# A nanobody interface on an actinomycete ferredoxin

The site on this actinomycete ferredoxin mixes acidic side chains with nonpolar ones and exposed loop backbone. Covering such a surface strips water from charged and polar groups, a cost that a binder has to repay with contacts of its own.

Target sequence: MPYVIAGPCIDVMDKSCIEECPVDCIYEGERKLYINAKECIDCGACEPVCPVEAISQDRRVAEEEEGHVDDNRHFFTETLPGRDEPLGTPGGAHKTGPIGVDTPFVSGL

Starting nanobody (VHH): QLQLVESGGGLVQAGGSMRLSCAASRNIEDSYAGWHRQAPGKQRELVAKIRDDYIRYADSVKGRFTISRDNTKNTVYLQMNSLKVEDTAVYYCAAVDEEEREMYWGQGTQVTVSS

Every structure and every effect on binding reported here comes from computation, not experiment. Residues are numbered sequentially along each chain, not by an antibody scheme. All substitutions are in the binder, and each candidate is made from the current lead, initially the starting nanobody.

## CDR2 and CDR3

With histidine in place of Ala58 in CDR2, predicted binding is worse than that of the current lead. Neither design has a reliable placement on the target, so contacts cannot explain the difference.

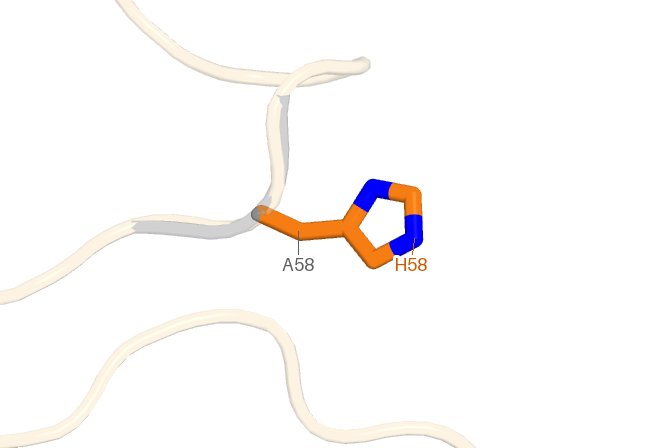
Histidine (orange) in place of Ala58 (gray), with the old binder laid onto the new pose and no target residue (blue in close-ups) near enough to draw. Each close-up shows one of several predicted models, with close polar atoms joined by dashes; the text counts only contacts that most of the models share.

With tyrosine in place of Arg51 in CDR2, predicted affinity goes down. A positive charge is lost, which may matter against an acidic site, but the binding geometry is unresolved.

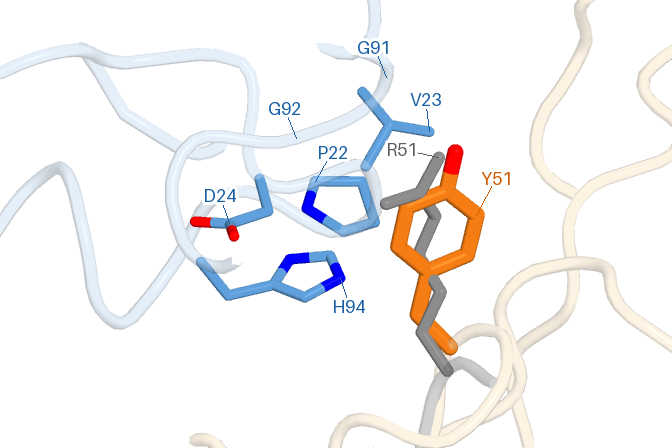
Tyrosine in place of Arg51, with target Pro22, Val23, Asp24 and His94.

When threonine in place of Tyr54 (CDR2) and leucine in place of Val96 (CDR3) are introduced together, modelled binding declines. One side chain shrinks as the other grows, and their effects cannot be separated.

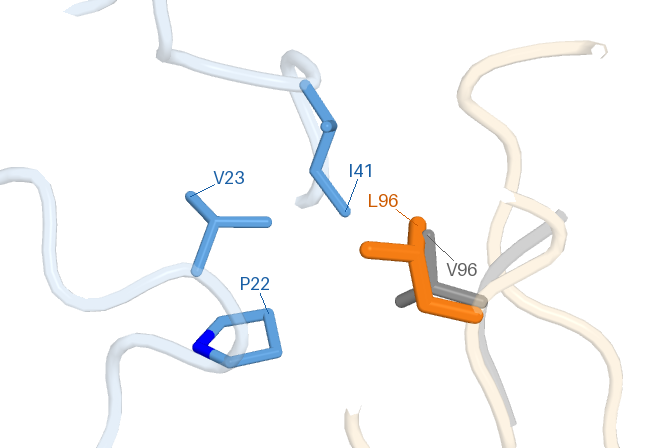
Leucine in place of Val96, with target Pro22, Val23 and Ile41.

Carrying histidine in place of both Lys49 and Arg56 in CDR2, the binder is expected to attach less firmly. Histidine is mostly neutral, so weaker attraction to the target's carboxylates is plausible, though no dependable structure confirms it.

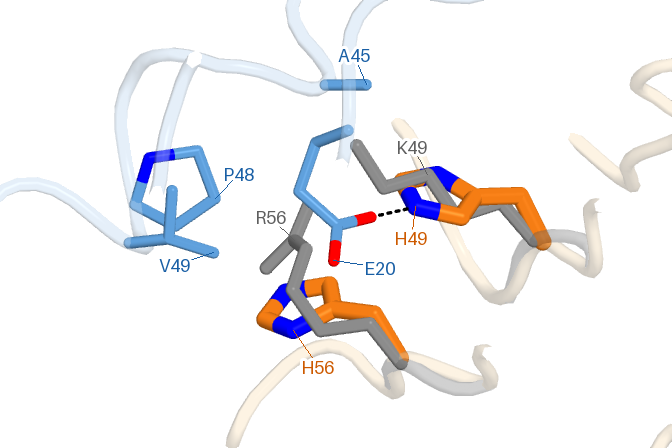
Histidines in place of Lys49 and Arg56, with the old binder laid onto the new pose, and target Glu20, Ala45, Pro48 and Val49.

The next candidate has tryptophan in place of Arg101 in CDR3: computed binding deteriorates. A bulky ring replaces a flexible cation, and with the placement uncertain, either size or charge could be responsible.

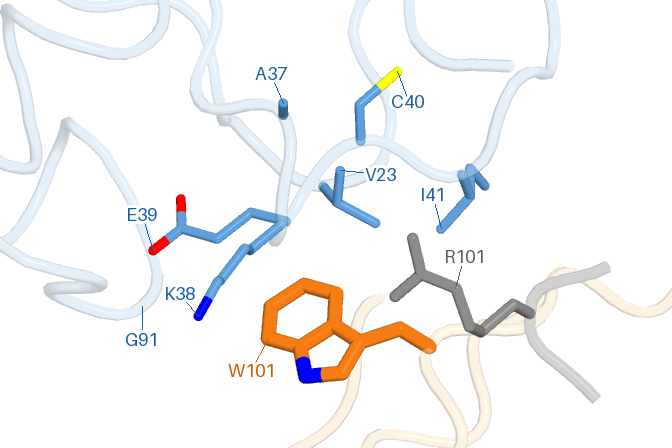
Tryptophan in place of Arg101, with target Val23 and Ala37 through Ile41.

With phenylalanine in place of Arg51 and alanine in place of Val96, predicted binding is worse than that of the current lead. This comparison alone cannot assign the loss to either substitution.

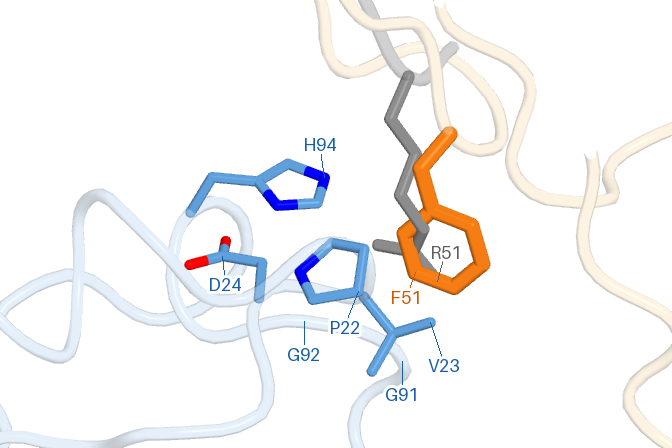
Phenylalanine in place of Arg51, with target Pro22, Val23, Asp24 and His94.

## CDR1 and its neighbouring loops

With threonine in place of Ser31 in CDR1, modelled affinity falls. The substitution keeps a hydroxyl and adds a methyl group, but the complex is too uncertain to show why that matters.

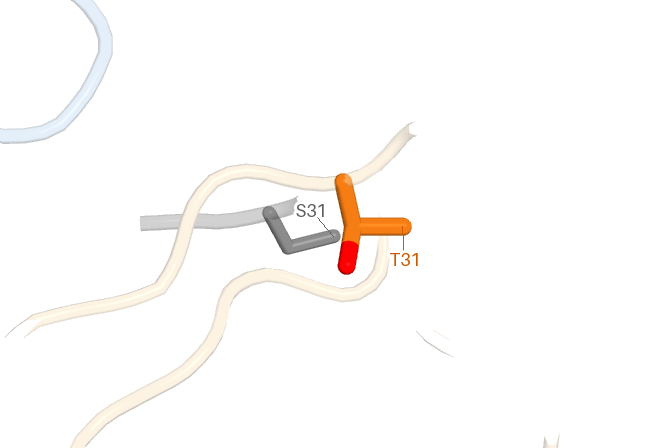
Threonine in place of Ser31, with no target residue near enough to draw.

When phenylalanine in place of Tyr32 (CDR1) and valine in place of Met103 (CDR3) are introduced, predicted binding declines. The pair removes a hydroxyl and shortens a nonpolar side chain, with no trustworthy contacts to tell the effects apart.

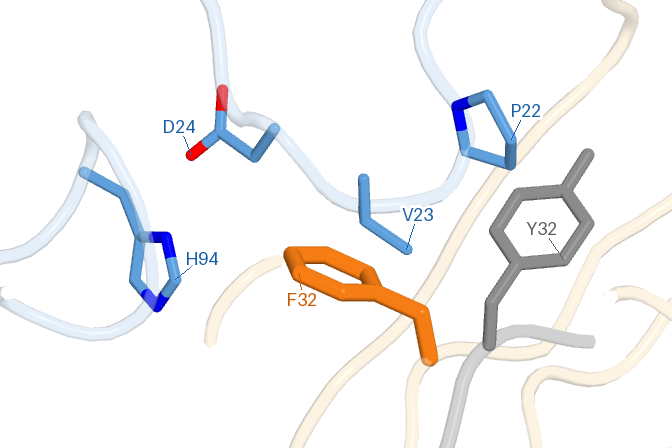
Phenylalanine in place of Tyr32, with target Pro22, Val23, Asp24 and His94.

Carrying arginine in place of Tyr54, the binder is expected to hold the target less firmly. The geometry remains unsettled, but simply adding positive charge appears insufficient at this site.

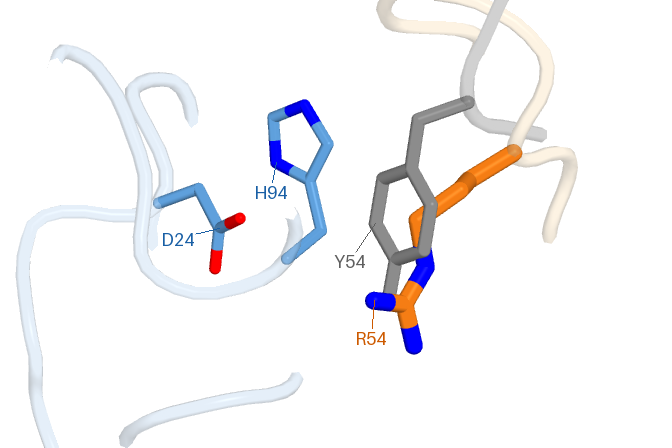
Arginine in place of Tyr54, with target Asp24 and His94.

Another candidate has valine in place of Tyr32: computed binding weakens. A short, branched side chain offers less surface than a ring, a possible cause that the poorly defined complex cannot confirm.

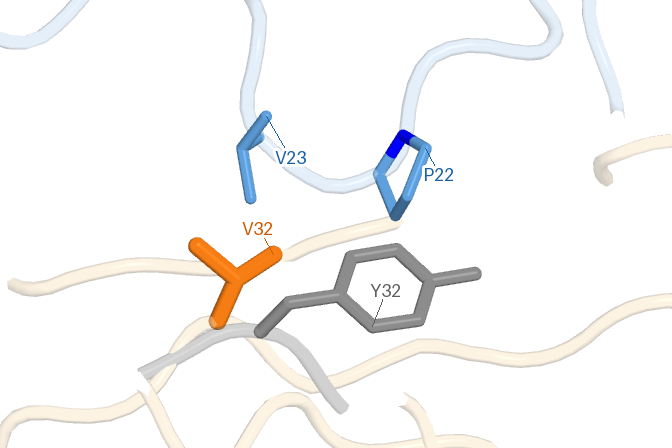
Valine in place of Tyr32, with target Pro22 and Val23.

## CDR3 and the end of CDR2

With methionine in place of Val96, predicted binding is worse than that of the current lead, still the starting nanobody. The longer, more flexible side chain leaves the binder without a clear docking position.

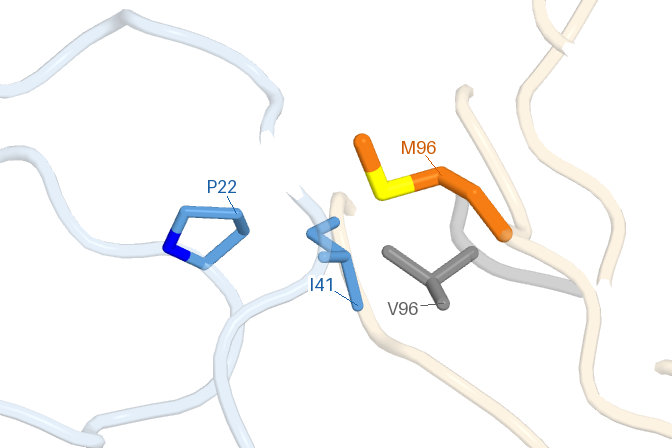
Methionine in place of Val96, with target Pro22 and Ile41.

With alanine in place of Val96 alone, predicted affinity goes up, and this candidate becomes the current lead. The binder now has a defined placement, in which Ala96 only grazes target Ile41. The benefit therefore probably comes from removing bulk and letting neighbouring residues reach the target.

The earlier candidate that paired this alanine with Phe51 lost ground, which implicates the replacement of Arg51. In the new lead, that arginine lies against target Val23 and hydrogen-bonds to its backbone, a bond that a phenylalanine side chain cannot make.

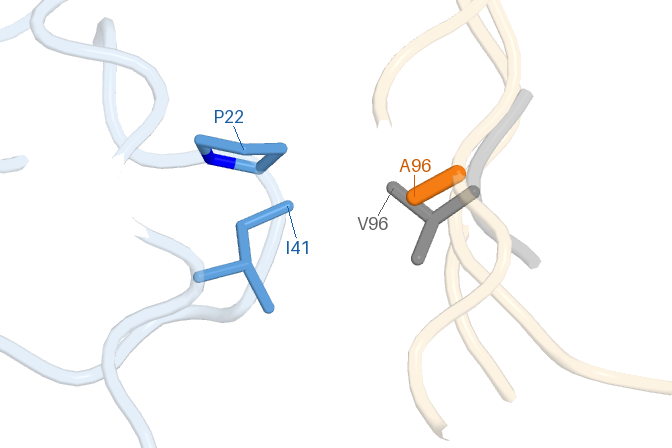
Alanine in place of Val96, with target Pro22 and Ile41.

When histidine in place of Ala58 and glutamine in place of Glu98 are introduced, modelled binding improves, and both are kept. Ala58 has no stable contact, whereas His58 brushes target Glu19 and Glu20. Gln98 retains the glutamate's packing against target Val23, adds Ile41 and hydrogen-bonds to the backbone of Glu39. Unlike a carboxylate, its neutral amide can donate a hydrogen bond and is not repelled by nearby acids.

The binder also shifts. Its Tyr32 gains packing against target Val23 and Asp24 and a bond to the Val23 backbone, while its Arg51 leaves Val23 and its Lys49 loses a bond to the Glu19 backbone. His58 alone is unfavourable in the starting nanobody, but that background differs, so neither substitution can take sole credit.

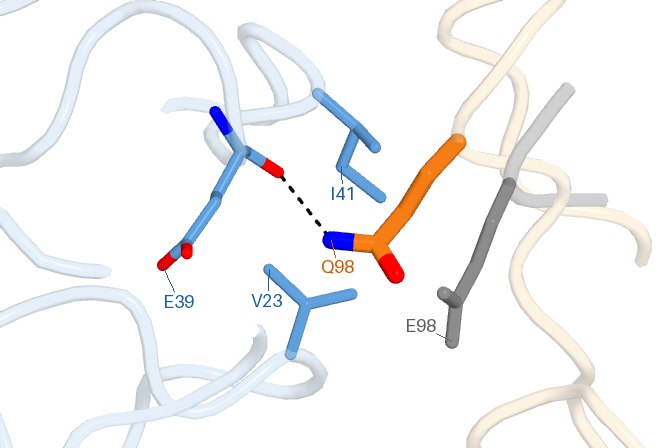
Glutamine in place of Glu98, with target Val23, Glu39 and Ile41.

Carrying tryptophan in place of Ala96, the binder is expected to attach far less firmly. Alanine sits in light contact with target Val23 and Ile41, whereas the tryptophan candidate has no reliable placement at all. Together with the valine, methionine and paired leucine results, this suggests that there is little room here.

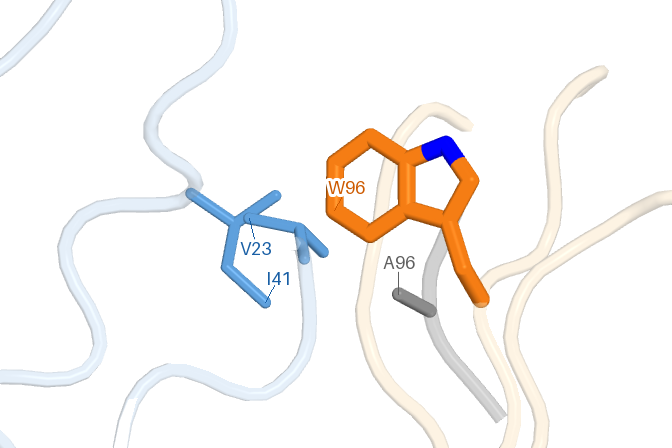
Tryptophan in place of Ala96, laid onto the earlier design's pose, with target Val23 and Ile41.

The next candidate has methionine in place of Asp97 and arginine in place of Gln98: computed binding deteriorates sharply, and the current lead stands. Binder residue 97 only skims target Ile41 in either form. Arg98 packs against target Glu39 and forms a salt bridge with it, but gives up the glutamine's backbone bond and its packing with Val23 and Ile41. Binder Arg101 also loses its bond to the backbone of target Ala37. The salt bridge apparently fails to repay these losses, although neither substitution is tested alone.

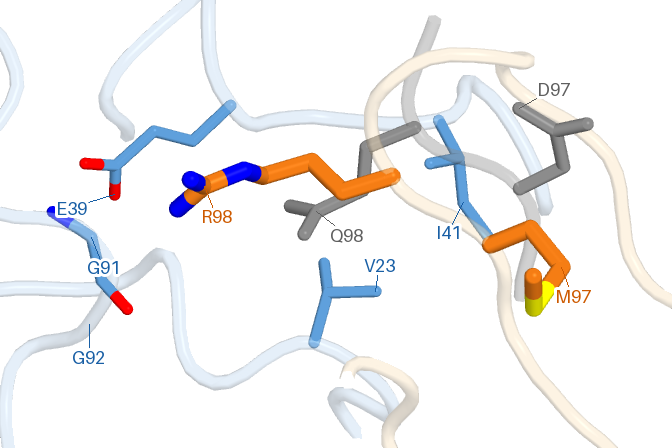
Methionine in place of Asp97 and arginine in place of Gln98, with target Val23, Glu39 and Ile41.

## CDR1 and CDR2

With tyrosine in place of Ser31 and tryptophan in place of Tyr32, predicted binding is better than that of the current lead, and both are carried forward. Position 31 makes no lasting contact before or after. Trp32 covers target Pro22, Val23, Asp24 and His94, as Tyr32 does, but lacks the tyrosine's hydrogen bonds to His94 and to the backbones of Val23 and Gly91.

Elsewhere, binder Lys49 gains a salt bridge with target Asp24, binder Tyr54 loses its packing against that residue, and binder Glu45 approaches the like-charged target Glu20. The broader ring and new salt bridge may outweigh the costs, but the gain belongs to the two substitutions jointly.

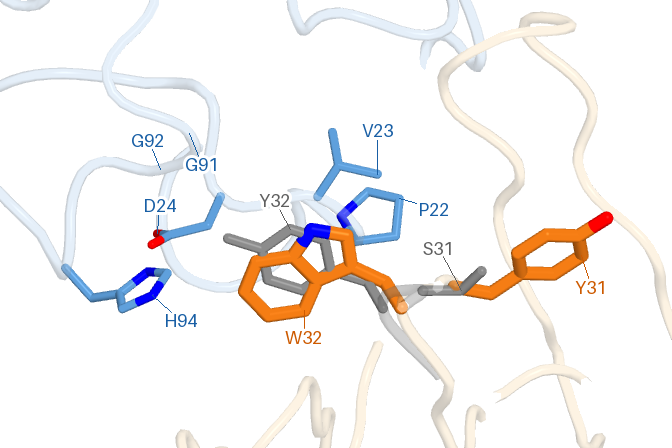
Tyrosine in place of Ser31 and tryptophan in place of Tyr32, with target Pro22, Val23, Asp24 and His94.

With alanine in place of Tyr57 in CDR2, predicted affinity rises, and the substitution is kept. Neither side chain engages the target consistently, but binder Lys49 now also packs against target Asp24. The effect is presumably indirect, and the contacts do not show how it arises.

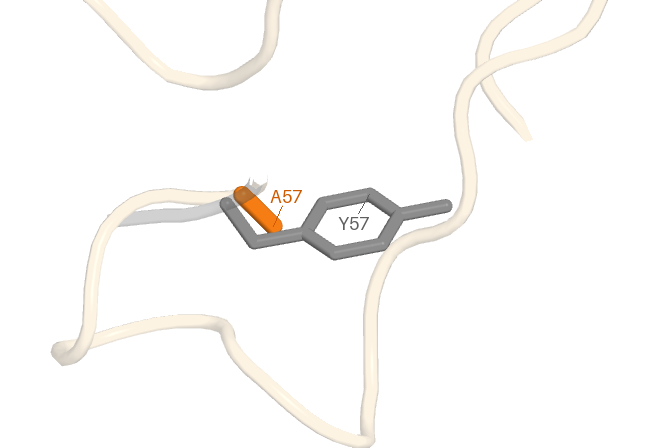
Alanine in place of Tyr57, with no target residue near enough to draw.

## The assembled interface

This last candidate is the best overall, with predicted binding far better than that of the starting nanobody and a confidently modelled interface. It carries Tyr31, Trp32, Ala57, His58, Ala96 and Gln98.

Final sequence: QLQLVESGGGLVQAGGSMRLSCAASRNIEDYWAGWHRQAPGKQRELVAKIRDDYIRAHDSVKGRFTISRDNTKNTVYLQMNSLKVEDTAVYYCAAADQEEREMYWGQGTQVTVSS

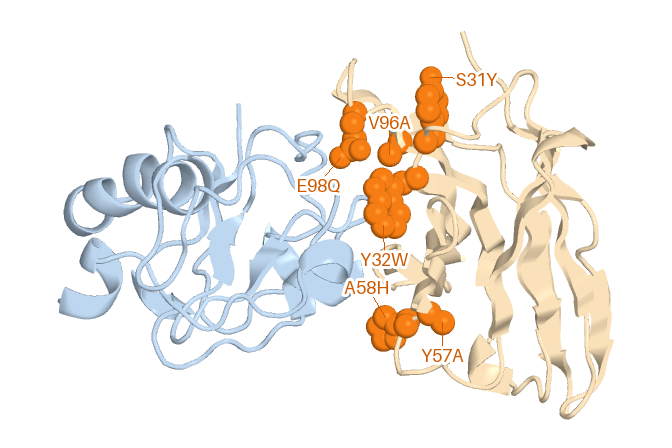
The final complex, with the target pale blue, the binder pale orange and side chains that differ from the start as orange spheres.

The predictions favour a binder that covers target Pro22, Val23 and Ile41 while hydrogen-bonding to the nearby backbone. Binder position 32 suits a large aromatic residue, and in the final model Trp32 also bonds to the target's Val23 backbone. Position 98 suits a neutral amide, and position 96 a side chain as small as alanine. Binder Met103 adds nonpolar packing against target Pro22 and Ile41, and binder Tyr54 rests against target His94. In the framework, Gln43 and Leu46 meet target Pro48 and Glu20, respectively.

Around this core, the models favour cations with specific partners: binder Lys49, Arg56 and Arg101 pair with target Asp24, Glu19 and Asp42, respectively. Binder His58 also packs against Glu19, and alanine is preferred to tyrosine at position 57. Binder Glu45 and Asp59 remain near target acids, and replacing them is untested. The predictions argue against bulk at position 96, against removing the paired cations, and against trading packing and backbone hydrogen bonds for a new salt bridge.